# A nanobody against acyl carrier protein

The surface this nanobody covers on acyl carrier protein from Synechococcus sp. is largely helical, a hydrophobic patch bordered by acidic side chains. All structures and binding effects here are computed, not measured.

Target: MSQEILEKVRSIVAEQLSVDAAEVKPESNFQNDLGADSLDTVELVMALEEAFDIEIPDEAAEGIATVGDAVSYIQEKKG

Starting nanobody: DVQLVESGGGLVQPGGSLRLSCAASESISSVKYEAWYRQGPGEQRELVAVITRSGKAFYADSVKGRFTISRDNAKNMVYLLMSNLRPEDTAVYYCNRLRGNPWGQGTQVTVSS

Here is the predicted structure of the unmutated complex.
Amino acid sequence: MSQEILEKVRSIVAEQLSVDAAEVKPESNFQNDLGADSLDTVELVMALEEAFDIEIPDEAAEGIATVGDAVSYIQEKKG
Amino acid sequence: DVQLVESGGGLVQPGGSLRLSCAASESISSVKYEAWYRQGPGEQRELVAVITRSGKAFYADSVKGRFTISRDNAKNMVYLLMSNLRPEDTAVYYCNRLRGNPWGQGTQVTVSS
């Protein structure tokens, strides 16, 4: 897992969901652990696409439930 | 950039319904996210609903179950059907894309007895 990607994702998630970055761990679930609602999730996906200059299709976004899922997807698209 | 023109607003009593329309100057078929925002008096503009290219819709908790976003790619239209309207829904409503498009004039919705 790229530490650079993880730290950037953690920062974006903390900002978008208004949580302390210390609470944002690879195993953290956006809805269950970090309090995201459905609009929060859409805005988060968009923020990640913009920050990393990638596309996240709807079907891929449905599979991104945790911070680690997001990092893994980004690593796959950047690599 | 695409020109977006909102319409369909008006004065309506509480419990009433309106359908807002958003006409785009160019094809929307490839646009990933279409959205409706609103801005009430003295408030910041807030996201109300989003629809994806595949047609999946997402809503703010305050409007869930009352509003329906839809899109018609053939007509380059995005719609917001608003039901069971409340005074707190009073705002100027804007359609936009979630990525870097200028705001239109908006359409005023006023819910008042």

Numbering is sequential along each chain and follows no antibody scheme. Initially, binder Tyr33, Leu47, Val50, Phe58, Leu98 and Arg99 cover the patch around target Leu39, Val42 and Met46. Binder Lys32, Thr52, Ser54 and Lys56 meet its acidic border.

## Round 1: F58T/N101E

Q: In which direction, if any, does F58T/N101E move predicted binding?

A: Sharply upward, and both substitutions are kept. In CDR2, Phe58 rests against target Ser38 and Val42, while the smaller Thr58 also reaches Leu39. Binder Lys56 gains contact with target Asp58. CDR3 position 101 makes no steady contact either way, so a closer CDR2 fit is plausible, though neither substitution is tested alone.

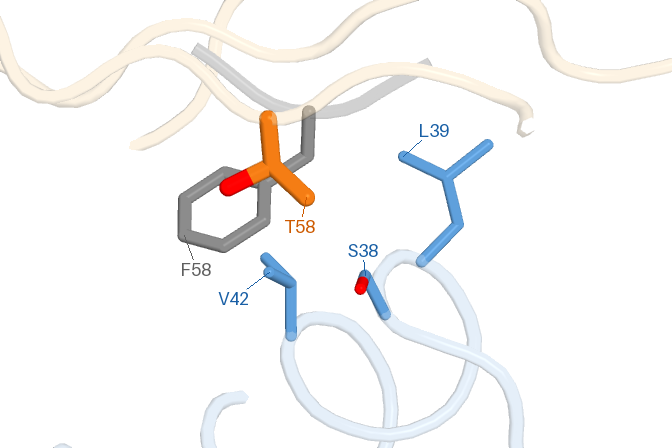
F58T beside target Ser38, Leu39 and Val42, with the old side chain gray, the new one orange and target residues blue. Each close-up shows one of several predicted models, with close polar atoms joined by dashes; the text counts only contacts that most of the models share.

## Round 2: K56L

Q: Compared with the best design so far, does K56L improve predicted binding?

A: No, it declines. Leucine at this CDR2 position still lies against target Asp58 but cannot replace lysine's salt bridge to Glu62, suggesting that the positive charge matters.

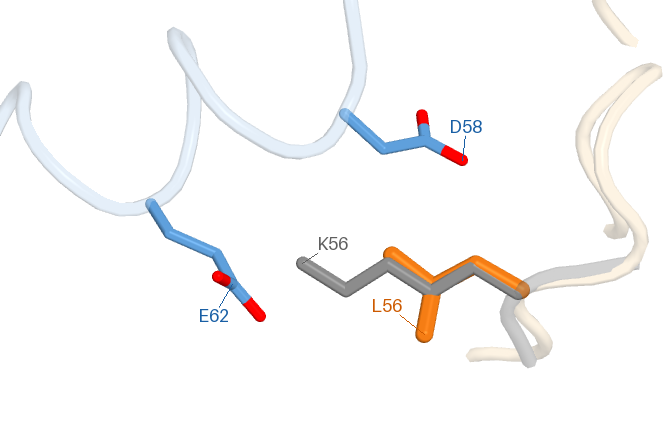
K56L with target Asp58 and Glu62.

## Round 3: Y33N/L98K

Q: Is modelled binding enhanced by Y33N/L98K?

A: No, it is greatly diminished. CDR1 Tyr33 covers target Val42 and Met46 and hydrogen-bonds to Glu49, while CDR3 Leu98 contacts target Glu43 and Met46. The variant cannot be placed reliably, but both replacements probably cover this hydrophobic surface poorly.

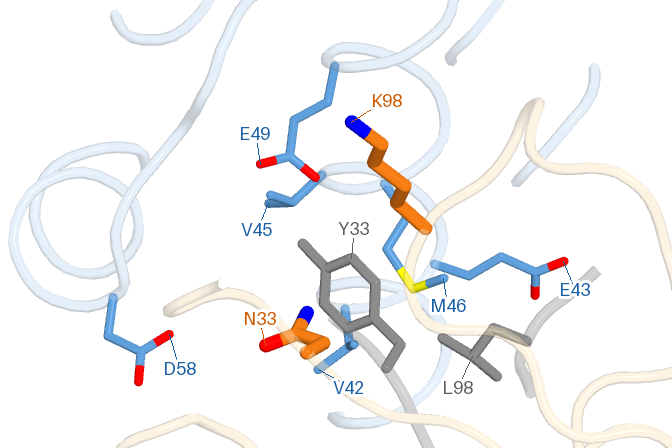
Y33N/L98K with target Val42, Glu43, Met46 and Glu49.

## Round 4: K32H/L98Y

Q: Is K32H/L98Y predicted to bind worse than the best design so far?

A: Yes, far worse. CDR1 Lys32 forms a salt bridge with target Glu49 and a hydrogen bond to the Ile56 backbone; the shorter, mostly neutral histidine only grazes them. Tyr98 keeps leucine's contact with target Met46 but not Glu43. Binder Tyr33 and Arg99 also lose their packing against target Val42 and Met46, respectively.

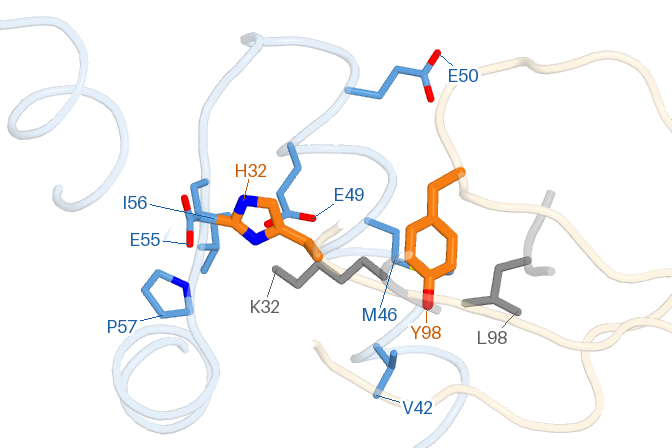
K32H/L98Y with target Met46, Glu49, Glu55 and Ile56.

## Round 5: T52S/S54M

Q: Which way, if at all, does predicted binding shift with T52S/S54M?

A: Steeply downward. In CDR2, Thr52 and Ser54 both hydrogen-bond to target Asp58. Ser52 keeps its bond but loses threonine's packing, and Met54, lacking a hydroxyl, hardly meets Asp58. Binder Tyr33 also loses its hydrogen bond to target Glu49. Any of these losses could contribute.

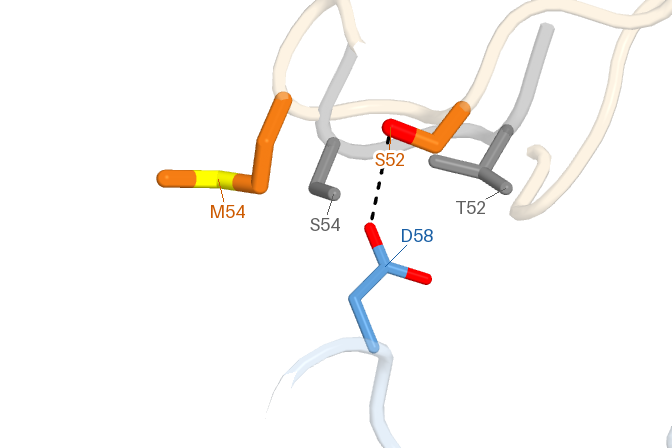
T52S/S54M with target Asp58.

## Round 6: T52N/S54N

Q: Does T52N/S54N improve computed binding over the best design so far?

A: No, it declines severely. Both hydroxyls that bond to target Asp58 give way to larger amides, which may not suit the spacing, although the modelled complex is too uncertain to confirm this.

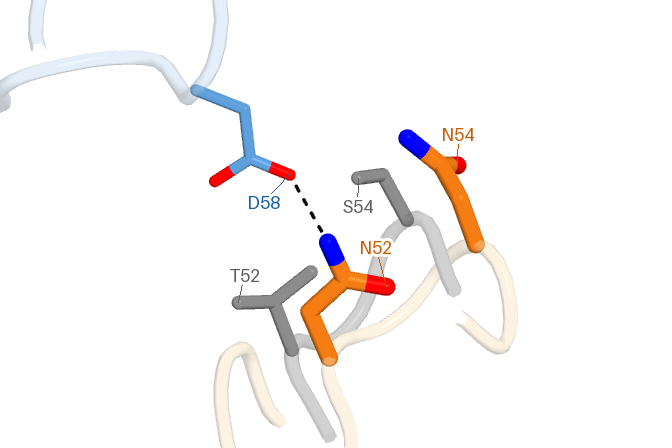
T52N/S54N with target Asp58.

## Round 7: T58S

Q: Does T58S enhance predicted binding?

A: No, it is much diminished. Binder Thr58 fits against target Ser38, Leu39 and Val42, whereas serine only brushes them. The missing methyl group apparently outweighs a new backbone hydrogen bond from binder Tyr59 to target Ser38.

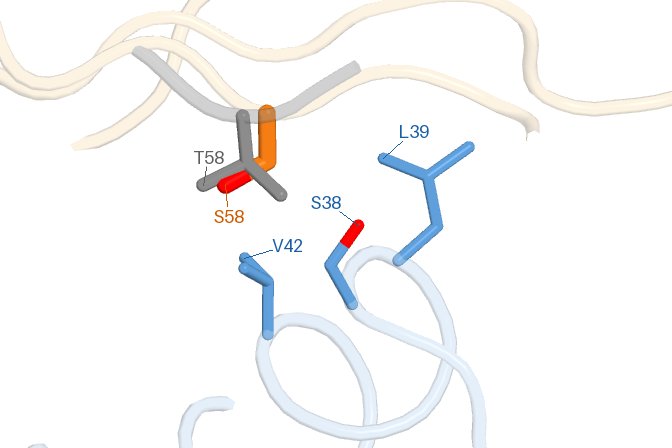
T58S with target Ser38, Leu39 and Val42.

## Round 8: K32S/L98I

Q: Is K32S/L98I expected to bind worse than the best design so far?

A: Yes, much worse, and no dependable binding arrangement emerges. Ser32 lacks the charge and reach that link lysine to target Glu49 and Ile56. Ile98 branches nearer the backbone than leucine and might fit target Glu43 and Met46 less well.

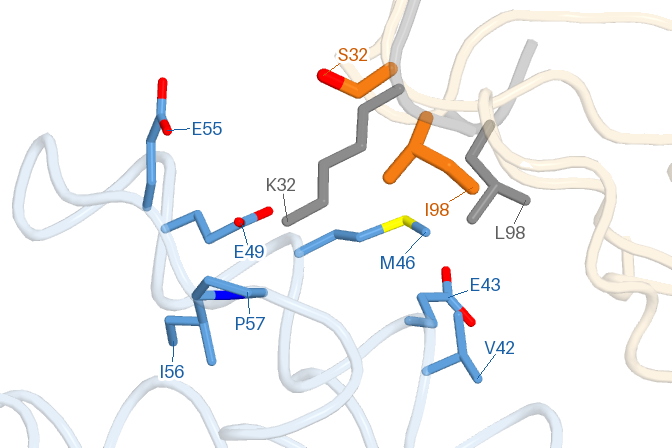
K32S/L98I with target Glu43, Met46, Glu49 and Ile56.

## Round 9: K32F/Y33D

Q: What is the direction of any predicted binding change with K32F/Y33D?

A: Strongly downward. The new contacts are uncertain, but Phe32 removes the charge paired with target Glu49. Asp33 replaces the ring over target Val42 and Met46 with an acid that Glu49 may repel.

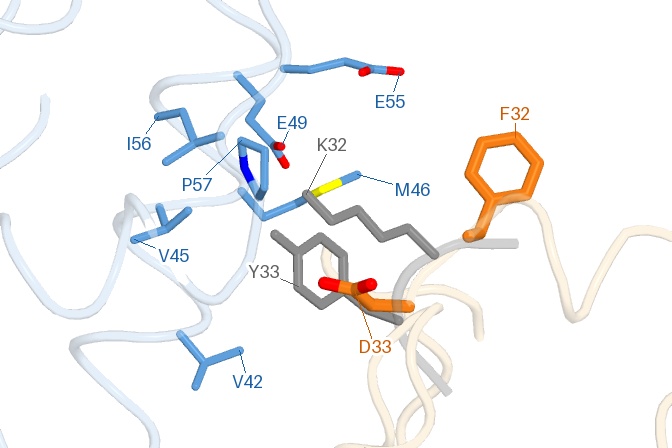
K32F/Y33D with target Val42, Met46 and Glu49.

## Round 10: K56H

Q: Relative to the best design so far, has modelled binding improved with K56H?

A: No, it has declined greatly. Like leucine, His56 retains contact with target Asp58 and loses the Glu62 salt bridge, again pointing to charge. The contacts do not explain why histidine costs more.

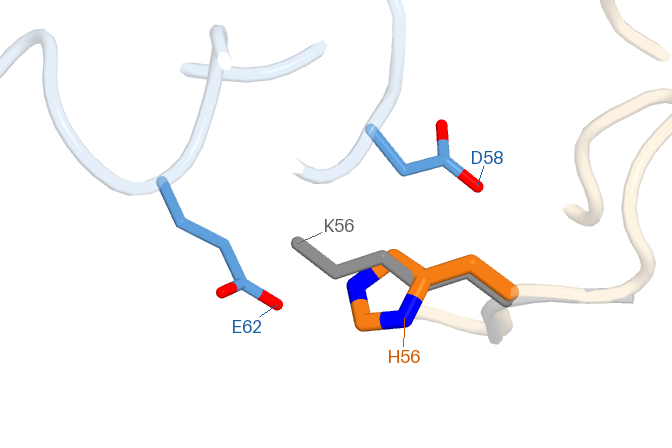
K56H with target Asp58 and Glu62.

## Round 11: Y33F/S54E

Q: Is computed binding enhanced by Y33F/S54E?

A: No, it is heavily diminished. Phe33 lacks the hydroxyl that bonds to target Glu49, and Glu54 puts a negative charge where serine bonds to target Asp58. Either could be responsible, and there is no trustworthy structure to consult.

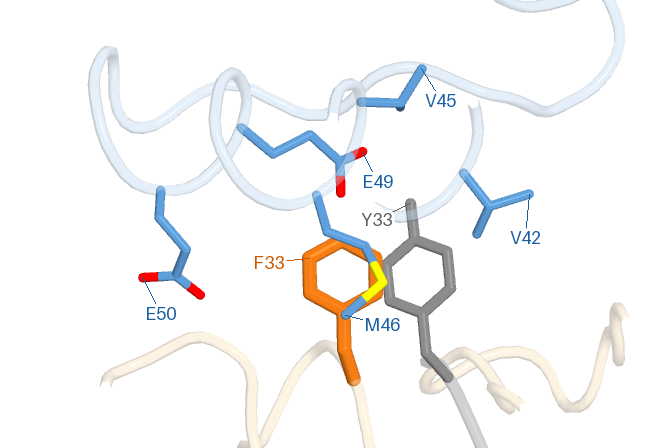
Y33F with target Val42, Met46 and Glu49.

## Round 12: K32Y/Y33W

Q: Is predicted binding worse for K32Y/Y33W than for the best design so far?

A: Yes, far worse, with the nanobody's placement unresolved. Tyr32 cannot form lysine's salt bridge to target Glu49. Trp33 lacks tyrosine's hydroxyl and may be too bulky over target Val42 and Met46.

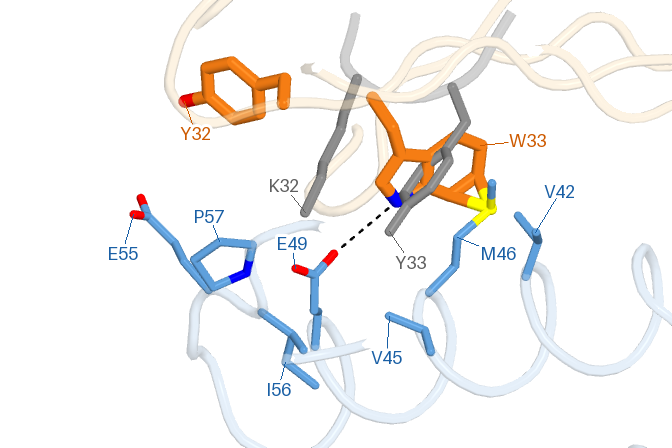
K32Y/Y33W with target Val42, Met46 and Glu49.

## Round 13: S54G/A57Q

Q: In which direction, if any, does S54G/A57Q move modelled binding?

A: Upward, and both CDR2 substitutions are carried forward. Gly54 gives up serine's hydrogen bond and scarcely touches target Asp58, while neither Ala57 nor Gln57 makes steady contact. The contacts do not explain the gain; glycine might ease the loop's turn, but its effect is not isolated.

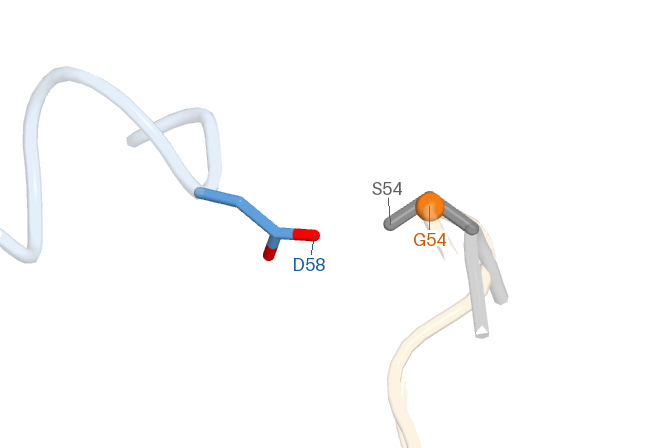
S54G with target Asp58.

## Round 14: G54S/K56I

Q: Does G54S/K56I improve predicted binding over the best design so far?

A: No, it declines sharply. Ser54 restores the hydrogen bond to target Asp58. Ile56 still touches Asp58 but forfeits the salt bridge to target Glu62, and binder Leu98 loses contact with target Glu43. The lost charge fits the earlier Lys56 results, though removing glycine may also contribute.

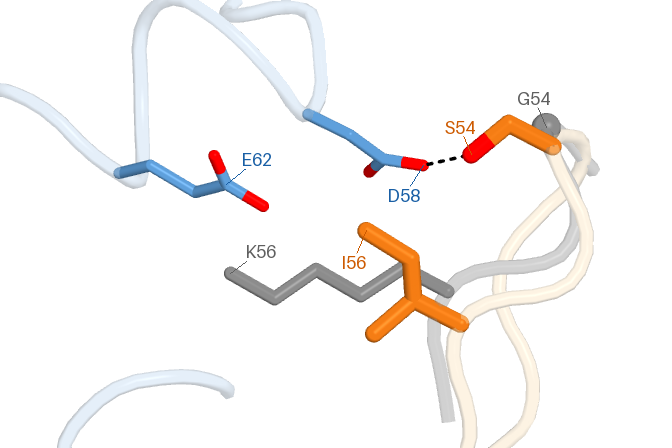
G54S/K56I with target Asp58 and Glu62.

## Round 15: E34L

Q: Is predicted binding enhanced by E34L?

A: Yes, it is enhanced, and Leu34 is kept. Neither residue at this CDR1 position steadily contacts the target, but binder Arg99 gains a salt bridge to target Glu43. Removing the acid may free Arg99 or reduce repulsion from the negatively charged target.

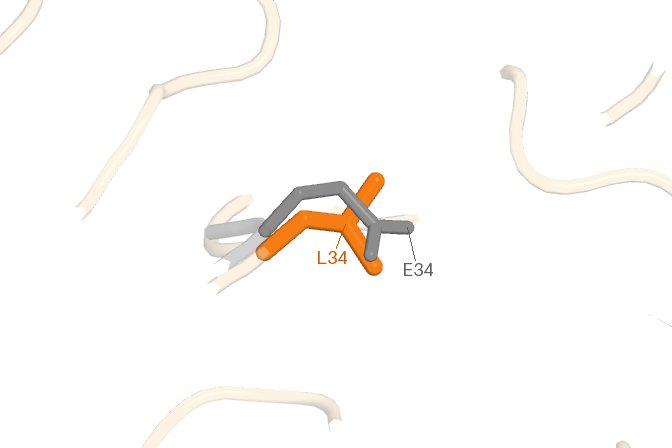
E34L, with no target residue close enough to be drawn.

## Round 16: T52Y

Q: Is T52Y expected to bind worse than the best design so far?

A: Yes, much worse. Binder Thr52 nestles against target Asp58 and hydrogen-bonds to it. Tyrosine carries its hydroxyl much farther out and probably crowds the site, although its position cannot be modelled with confidence.

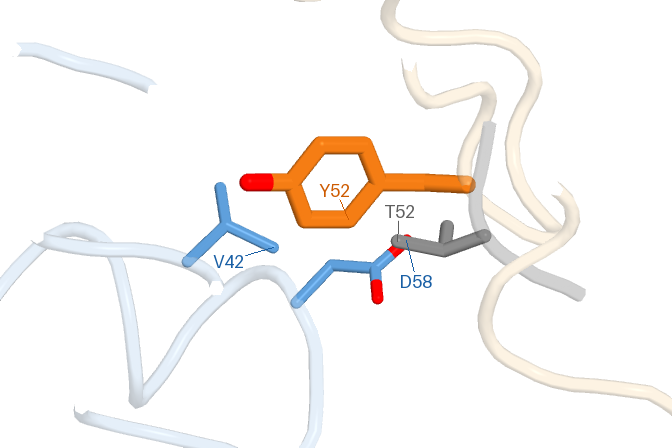
T52Y with target Val42 and Asp58.

## Round 17: T58A/R99N

Q: Which way, if at all, does computed binding shift with T58A/R99N?

A: Steeply downward. Ala58 keeps contact with target Ser38 but loses Leu39 and Val42. In CDR3, Asn99 still meets target Met46 but lacks arginine's hydrogen bond to Gln16 and salt bridge to Glu43. Binder Asp61 also approaches target Asp37, a potentially repulsive pairing. Both substitutions plausibly contribute.

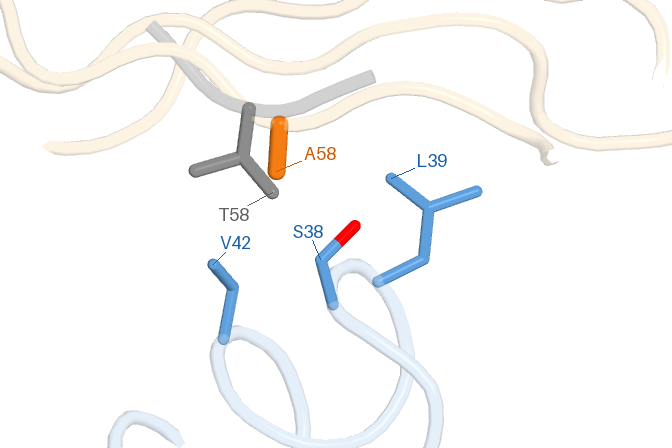
T58A with target Ser38, Leu39 and Val42.

## The resulting design

The best design overall comes from round 15 and carries E34L/S54G/A57Q/F58T/N101E. It is predicted to bind far better than the starting nanobody, with a confidently modelled interface.

Final nanobody: DVQLVESGGGLVQPGGSLRLSCAASESISSVKYLAWYRQGPGEQRELVAVITRGGKQTYADSVKGRFTISRDNAKNMVYLLMSNLRPEDTAVYYCNRLRGEPWGQGTQVTVSS

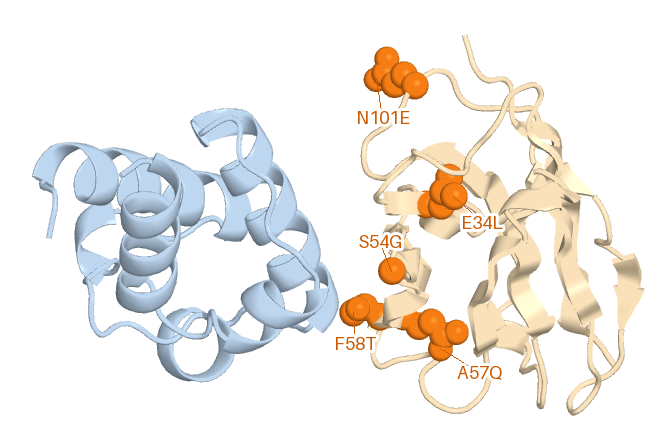
The whole final complex, with the target pale blue, the binder pale orange and side chains that differ from the start as orange spheres.

## What this target wants from a binder

The predictions favor closely fitted side chains over target Leu39, Val42 and Met46. Binder Tyr33 supplies an aromatic ring, Leu47, Val50 and Leu98 supply aliphatic surface, and position 58 does best with compact, branched threonine.

Around that patch, they favor long, positively charged side chains: binder Lys32, Lys56 and Arg99 pair with target Glu49, Glu62 and Glu43, respectively. The evidence is cleanest for Lys56, the only one substituted alone. Binder Arg53, never varied, pairs with target Glu55 in the final model, and the small, hydroxyl-bearing Thr52 holds target Asp58. Leucine is preferred to glutamate at binder position 34, apparently indirectly, and Gly54 with Gln57 is favored as a pair.

The predictions argue against removing those positive charges, shrinking Thr58 or placing a large ring at position 52. Replacing Tyr33 or Leu98, or enlarging position 54, also looks unfavorable, although those substitutions are tested only alongside others.